Interviewer: What is the target?

Designer: A bacterial chorismate mutase, or possibly one domain of it. The enzyme converts chorismate to prephenate on the way to aromatic amino acids.

Interviewer: We start with an 88-residue minibinder.

Target sequence: MPQETAPAGDAVPEDLWRLRRSIDNIDAALVHMLAERFRVTREVGVLKAVHRLPPVDVSREEAQVAKLRGMADRAGLDADFAEDFIRRVMAEVVRQHGEIAAERRGS

Starting binder sequence: SDEEEAKLEKGKKKLKRKLRKAMKDYPKKYPPPRRKAINALFKLIDKANEKSIGGVFILLFLGATDDEDIDYAEKLMDEFYDDLESDD

Structure prediction before any mutation:
Amino acid sequence: MPQETAPAGDAVPEDLWRLRRSIDNIDAALVHMLAERFRVTREVGVLKAVHRLPPVDVSREEAQVAKLRGMADRAGLDADFAEDFIRRVMAEVVRQHGEIAAERRGS
Amino acid sequence: SDEEEAKLEKGKKKLKRKLRKAMKDYPKKYPPPRRKAINALFKLIDKANEKSIGGVFILLFLGATDDEDIDYAEKLMDEFYDDLESDD
Repeated sequence: MPQETAPAGDAVPEDLWRLRRSIDNIDAALVHMLAERFRVTREVGVLKAVHRLPPVDVSREEAQVAKLRGMADRAGLDADFAEDFIRRVMAEVVRQHGEIAAERRGS
Repeated sequence: SDEEEAKLEKGKKKLKRKLRKAMKDYPKKYPPPRRKAINALFKLIDKANEKSIGGVFILLFLGATDDEDIDYAEKLMDEFYDDLESDD
């Protein structure tokens, strides 16, 4: 692979510039994955509203958290952080499902 | 070591092959936005070392669209590390 050149006009060391580009690539992958996840969960929210399905299955959520914690441990990511992160994502999904349900009741 | 580096690179190639095959074999599970997300992971896989490759599997988990995809992400991680840790 050809090496990337340092940005013009900056005094940033070449090694630091490469780490920042690596972070940019990681951030891009993360954003794409989260965007797709939210797209799918919005579709789930619509189906729940239409079919009047029960609230989120707590046992399923706890199973997902346990699985992520195990994967985090193996990847060298703090498992408590990973859990806090995914629960924040899950909370946003619940908020969106509430909005979708309210919108459909108002129609 | 050179042997550990060779195992890592072999595992990375195998992982990319499995993901490409999944995208080809199951196009309904991999619509264009998901394919774009997976392709972004290929750059990360290419550059990963032993310490950073684990994060790829976390990203696959985050992008999972159903329980089958979640299980598959975990299975891919387990197989990758089992192969890497095997002593032949």

What is the site like?

Designer: It is mostly helical. The target offers nonpolar side chains such as Leu30, Met33, Leu68 and Met71, along with positively charged Arg60, Lys67 and Arg74. All structures and binding outcomes here are computed rather than measured, so they may be mistaken. Each design alters the binder and is compared with the baseline, the best one so far.

Interviewer: What happens with Lys36→Tyr in the binder's second helix, together with Gly63→Met in its third?

Designer: The modelled interaction gets much weaker. In the baseline, Lys36 lies against target His32 and Gly63 just grazes target Met33. Both replacements add bulk, which may crowd the interface, but the variant has no reliable pose and neither can be singled out.

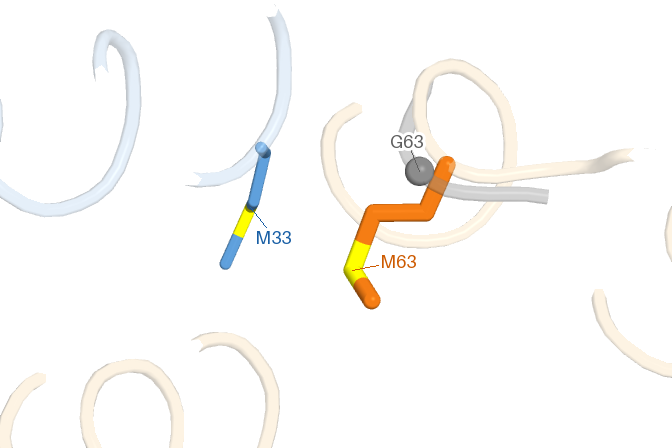
Gly63→Met beside target Met33, with the old side chain in gray, the new one in orange and target residues in blue. In every panel, a dashed line is a polar contact in that particular model; the text goes by what most predictions agree on, which may be fewer bonds.

Interviewer: And Arg34→Tyr, in the second helix?

Designer: That leaves the modelled interaction far weaker, with no dependable placement. Arg34 rests against target Glu36. A flexible, positive side chain plausibly suits that acidic neighbour better than a stiff, neutral ring.

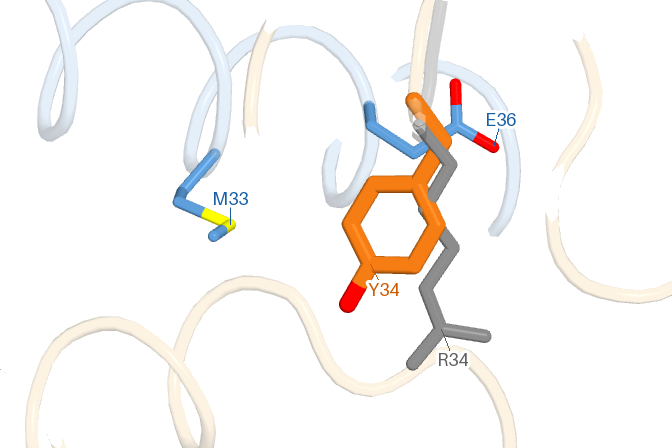
Arg34→Tyr with target Met33 and Glu36.

Interviewer: What about Asp67→Glu, in the fourth helix?

Designer: The modelled interaction weakens. Asp67 forms a salt bridge with target Arg60, and glutamate keeps it while also packing against that arginine. The contacts don't explain the loss, though a longer side chain may cost more to hold in place.

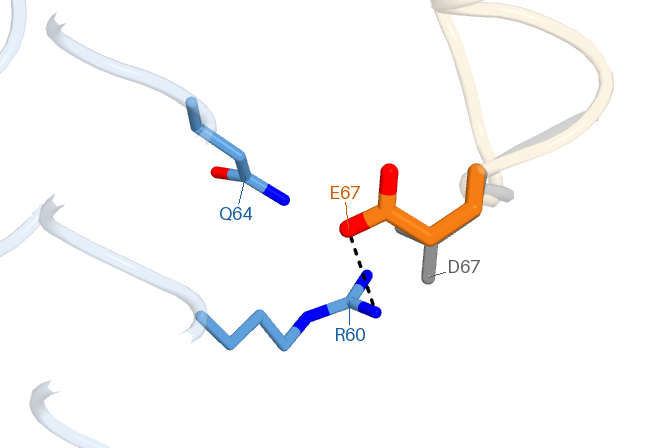
Asp67→Glu with target Arg60 and Gln64.

Interviewer: How does Ala73→Phe fare in the same helix?

Designer: It makes the modelled interaction much weaker. Ala73 only brushes target Met71, and with phenylalanine the binder's position becomes uncertain. Light contact need not mean spare room, and the ring may simply not fit.

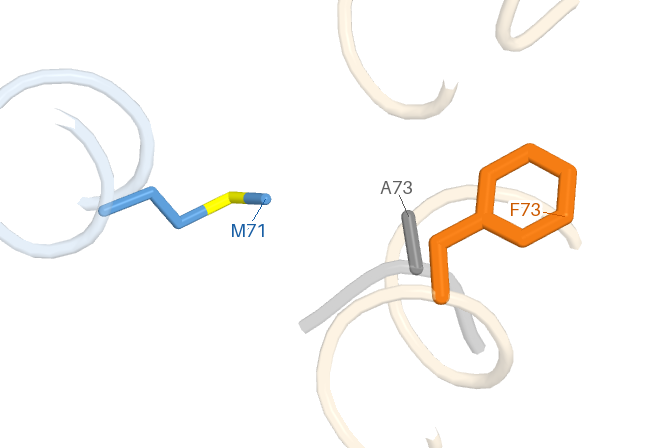
Ala73→Phe near target Met71, with the variant laid onto the earlier design's pose.

Interviewer: What does Lys36→Pro do?

Designer: The modelled interaction is far weaker, and no trustworthy pose emerges. Proline lacks the long chain that lysine lays against target His32, and it also tends to disrupt helices. Either could contribute.

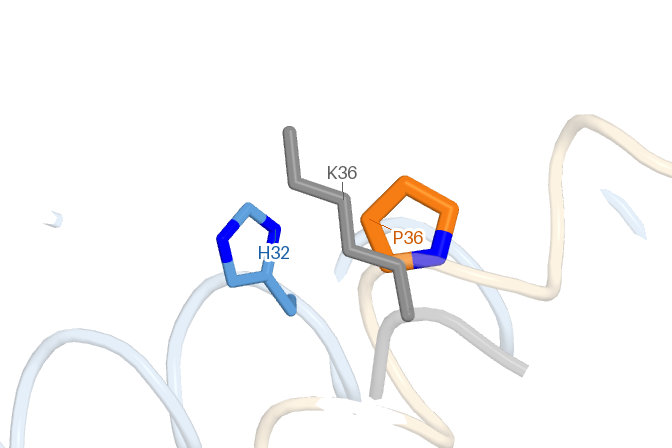
Lys36→Pro beside target His32.

Interviewer: Suppose Ile58→Val, in the third helix, is combined with Asp67→Asn.

Designer: Together they greatly weaken the modelled interaction. Ile58 nestles against target Leu68, Met71 and Ala75, and valine is shorter. Asparagine lacks the charge for the salt bridge to target Arg60. Either might matter, but the variant cannot be placed with confidence.

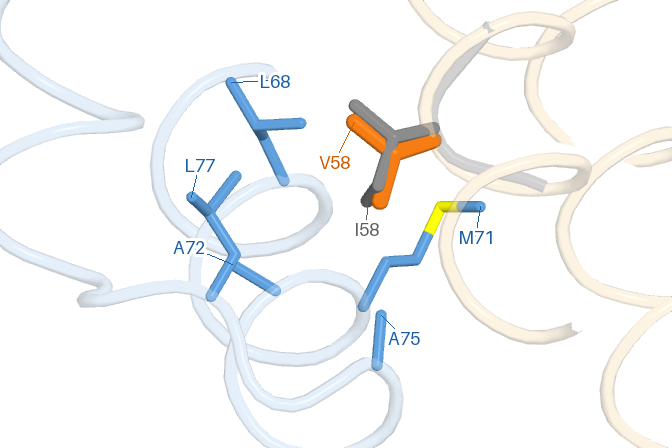
Ile58→Val among target Leu68, Met71, Ala72, Ala75 and Leu77.

Interviewer: And Glu74→Gln with Glu85→Gln, both in the fourth helix?

Designer: The modelled interaction becomes much weaker, without a settled pose. Binder Glu74 packs and forms a salt bridge with target Lys67, while Glu85 hardly reaches target Arg74. Removing negative charge opposite a positive surface is a likely cause, though the two effects aren't separated.

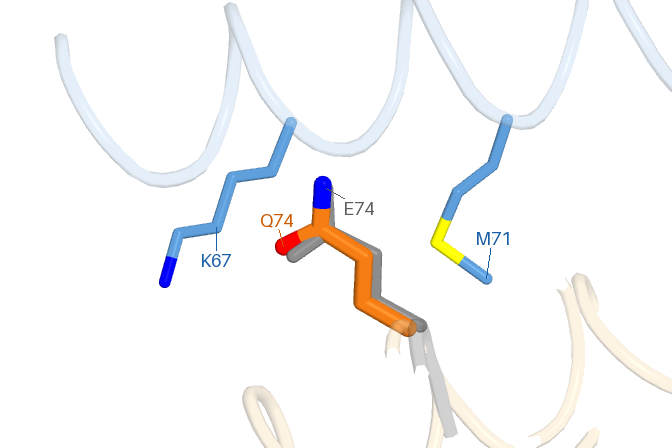
Glu74→Gln with target Lys67 and Met71.

Interviewer: What comes of Ala40→Leu, in the second helix?

Designer: The modelled interaction gets stronger. Alanine touches only target Ala29, whereas leucine also reaches target Ala28 and His32. The small target alanines seem to leave room for a larger nonpolar side chain. Leu40 joins the baseline.

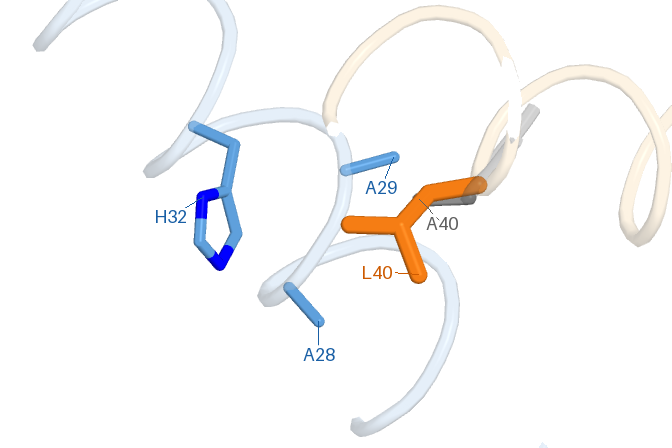
Ala40→Leu with target Ala28, Ala29 and His32.

Interviewer: And Leu44→Val, one helical turn along?

Designer: This strengthens the modelled interaction too. Leucine packs against target Asn25 and Ile26, and valine keeps the Ile26 contact. Elsewhere, the backbone of binder Phe61 and Leu62 gains hydrogen bonds to target Arg37. The smaller side chain may let the binder settle differently. Val44 is carried forward alongside Leu40.

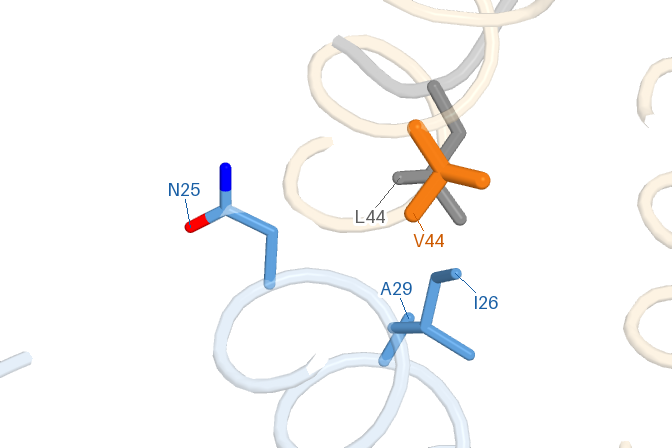
Leu44→Val with target Asn25, Ile26 and Ala29.

Interviewer: What about Lys43→Val in the second helix with Tyr72→Phe in the fourth?

Designer: The pair gives a far weaker modelled interaction and no credible pose. Lys43 only skims target Asn25, and Tyr72 has no lasting contact with the target, so the contacts don't explain it. The baseline stands.

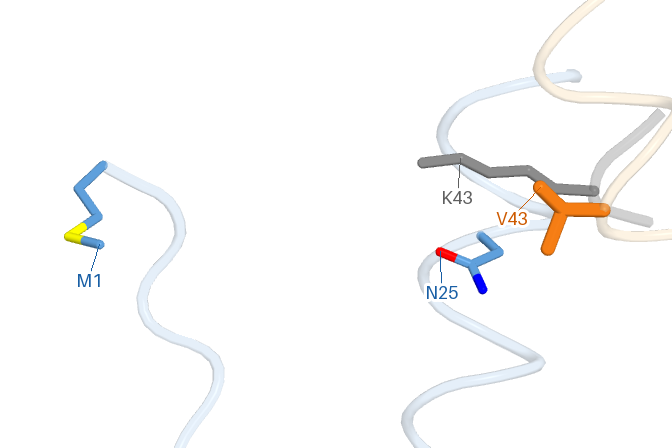
Lys43→Val with target Met1 and Asn25.

Interviewer: How about Gly55→Ala and Gly63→Ala, in the third helix?

Designer: The modelled interaction weakens sharply. Position 55 still only grazes target Ala75, while Ala63 now presses on target Met33. But binder Ile58 loses its contact with target Ala75, Phe61 its backbone hydrogen bond to target Arg37, and Asp67 its packing against target Arg60. One or both added methyl groups may nudge the helix out of place.

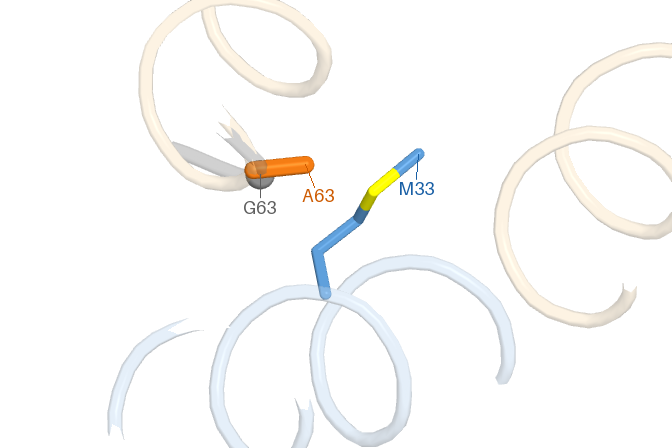
Gly63→Ala beside target Met33.

Interviewer: What does Phe61→Tyr do in that helix?

Designer: The modelled interaction is essentially unchanged. Both rings sit against target Leu68, Met71 and Ile86, and the backbone bond to target Arg37 survives. Tyrosine trades packing on target Gln64 for a hydrogen bond to that residue's backbone, apparently an even exchange. The baseline keeps phenylalanine.

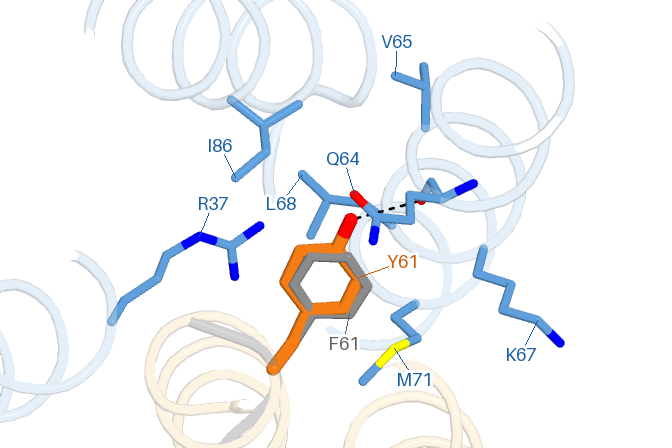
Phe61→Tyr among target Arg37, Gln64, Leu68, Met71 and Ile86.

Interviewer: And nearby, Leu59→Phe?

Designer: A much weaker modelled interaction results, with the binder's placement in doubt. Leu59 packs against target Leu30. Phenylalanine is also hydrophobic, so its larger, flatter shape is the likelier problem.

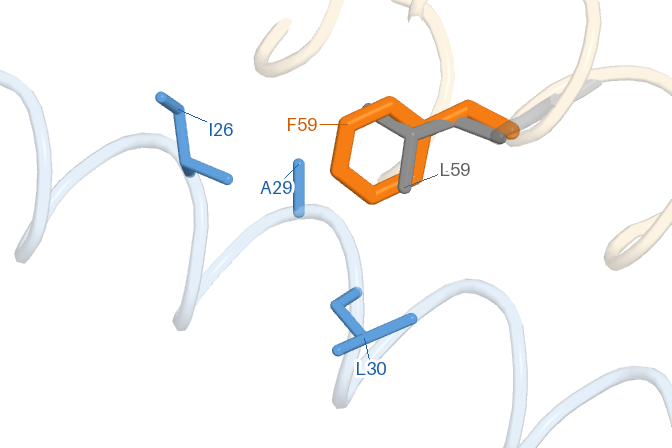
Leu59→Phe with target Ile26, Ala29 and Leu30.

Interviewer: What happens with Tyr26→Asn, in a binder loop, plus Glu85→Asp?

Designer: The modelled interaction stays about the same. Neither position touches the target consistently, before or after. Binder Asp67 loses its packing on target Arg60 and a hydrogen bond to target Gln64, at no evident net cost. Neither replacement is kept from this design.

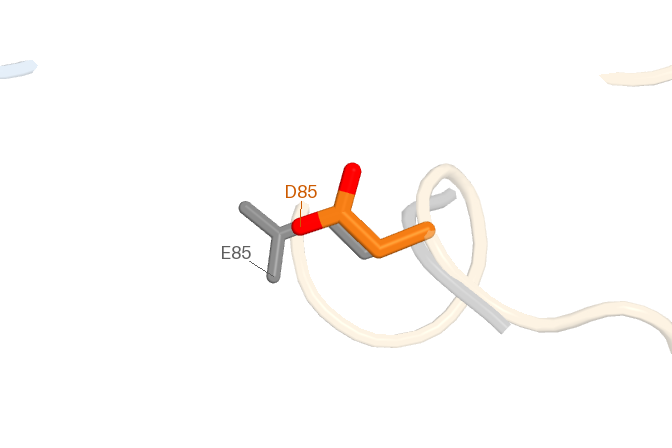
Glu85→Asp, with no target residue close enough to be drawn.

Interviewer: And Leu40→Phe together with Leu59→Gln?

Designer: They make the modelled interaction far weaker. Phe40 meets the same target residues as leucine: Ala28, Ala29 and His32. Gln59 still touches target Leu30, hydrogen bonds to its backbone and reaches Ala29, but binder Phe61 loses its backbone bond to target Arg37. A polar group in a nonpolar spot, or the bulkier ring, could outweigh the added contacts.

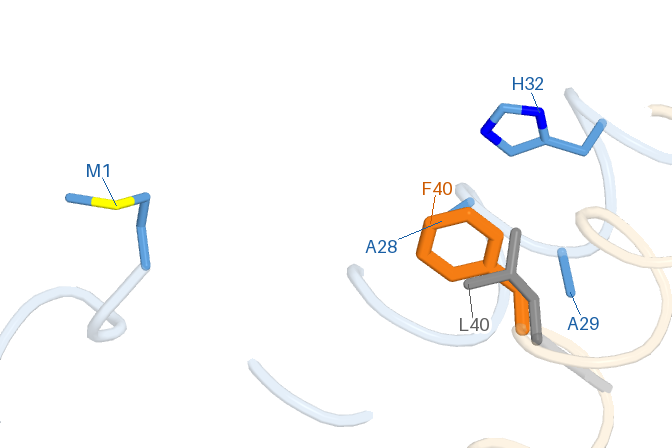
Leu40→Phe with target Met1, Ala28, Ala29 and His32.

Interviewer: What about Gly54→Asn, in the third helix?

Designer: Here the modelled interaction gets much weaker, and the pose is unreliable. Gly54 makes only glancing contact with target Ala75. Glycine may allow a close approach or a local backbone shape that asparagine disturbs.

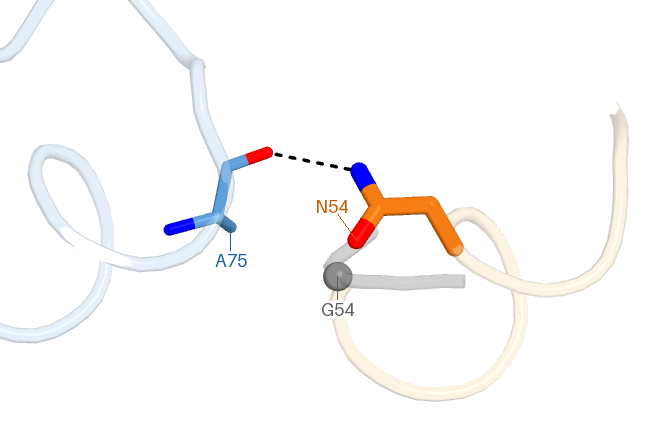
Gly54→Asn near target Ala75.

Interviewer: How does Lys36→Tyr fare when paired with Phe61→Leu?

Designer: It yields a far weaker modelled interaction, with no convincing pose. Leucine may underfill the space the ring occupies among target Gln64, Leu68, Met71 and Ile86. However, tyrosine also replaces the lysine facing target His32, as in an earlier weakened design, so the loss can't be pinned on position 61.

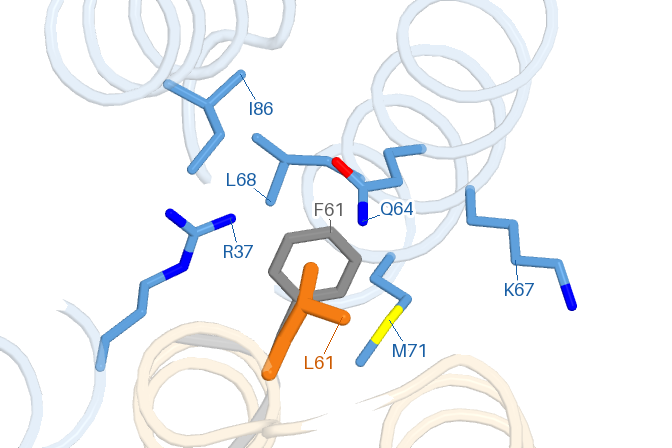
Phe61→Leu among target Arg37, Gln64, Leu68, Met71 and Ile86.

Interviewer: And Tyr26→Asn combined with Lys43→Val?

Designer: The modelled interaction grows stronger, and both replacements enter the baseline. Val43 packs against target Asn25, which lysine scarcely touched, while binder position 26 still makes no steady contact. That packing may help, but neither replacement is tested alone. Since Val43 also appears in the much weaker design with Tyr72→Phe, the accompanying replacement seems to matter.

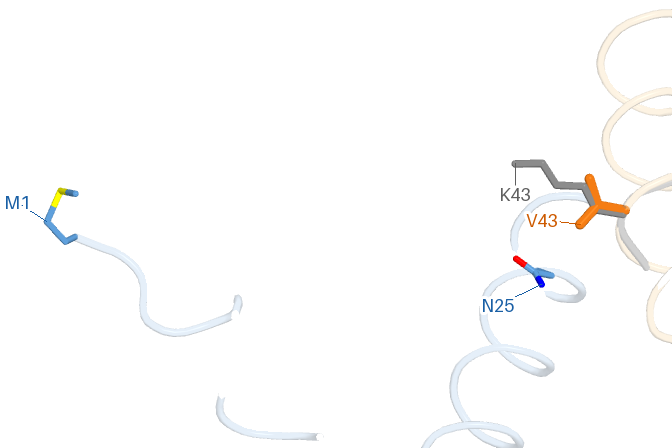
Lys43→Val with target Met1 and Asn25.

Interviewer: Which design comes out best overall?

Designer: That one, carrying Tyr26→Asn, Ala40→Leu, Lys43→Val and Leu44→Val. Its modelled interaction is much stronger than the starting binder's, and its interface is predicted with confidence.

Final binder sequence: SDEEEAKLEKGKKKLKRKLRKAMKDNPKKYPPPRRKAINLLFVVIDKANEKSIGGVFILLFLGATDDEDIDYAEKLMDEFYDDLESDD

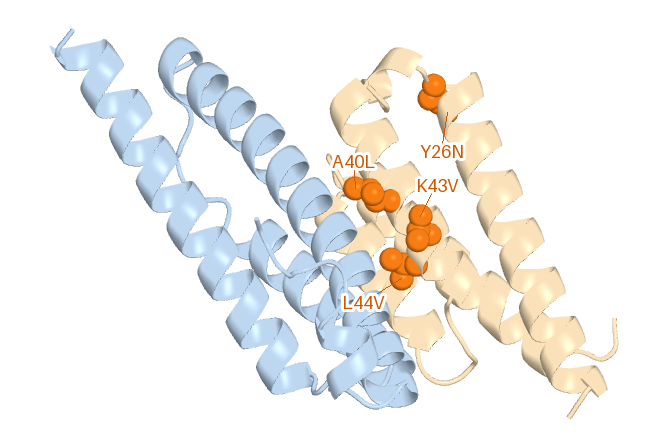
The whole final complex, with the target in pale blue, the binder in pale orange and the side chains that differ from the start as orange spheres.

Interviewer: So what does this target want from a binder?

Designer: The predictions favor closely fitted nonpolar side chains flanked by charges. In the binder's second helix, that means leucine at 40 against target Ala28, Ala29 and His32, and compact valine at 44 against target Ile26. Valine at 43 suits the design with Asn26. Arg34 and Lys36 are best retained, facing target Glu36 and His32.

In the third helix, they favor Ile58 and an aromatic ring at 61, phenylalanine or tyrosine, against target Leu68 and Met71. Leu59 meets target Leu30, Leu62 meets target Phe85, and the backbone at 61 and 62 bonds to target Arg37.

The fourth helix supplies acids: Asp67, preferred over glutamate, for target Arg60, Asp71 and Glu74 for target Lys67, and Asp78 and Asp82 for target Arg74. Several of these contacts are never tested individually.

The predictions argue against proline at 36, phenylalanine at 59 or 73, and asparagine at 54. On the less certain evidence of paired replacements, they also disfavor enlarging the glycines at 55 and 63 or neutralizing the acids that face the target's positive charges.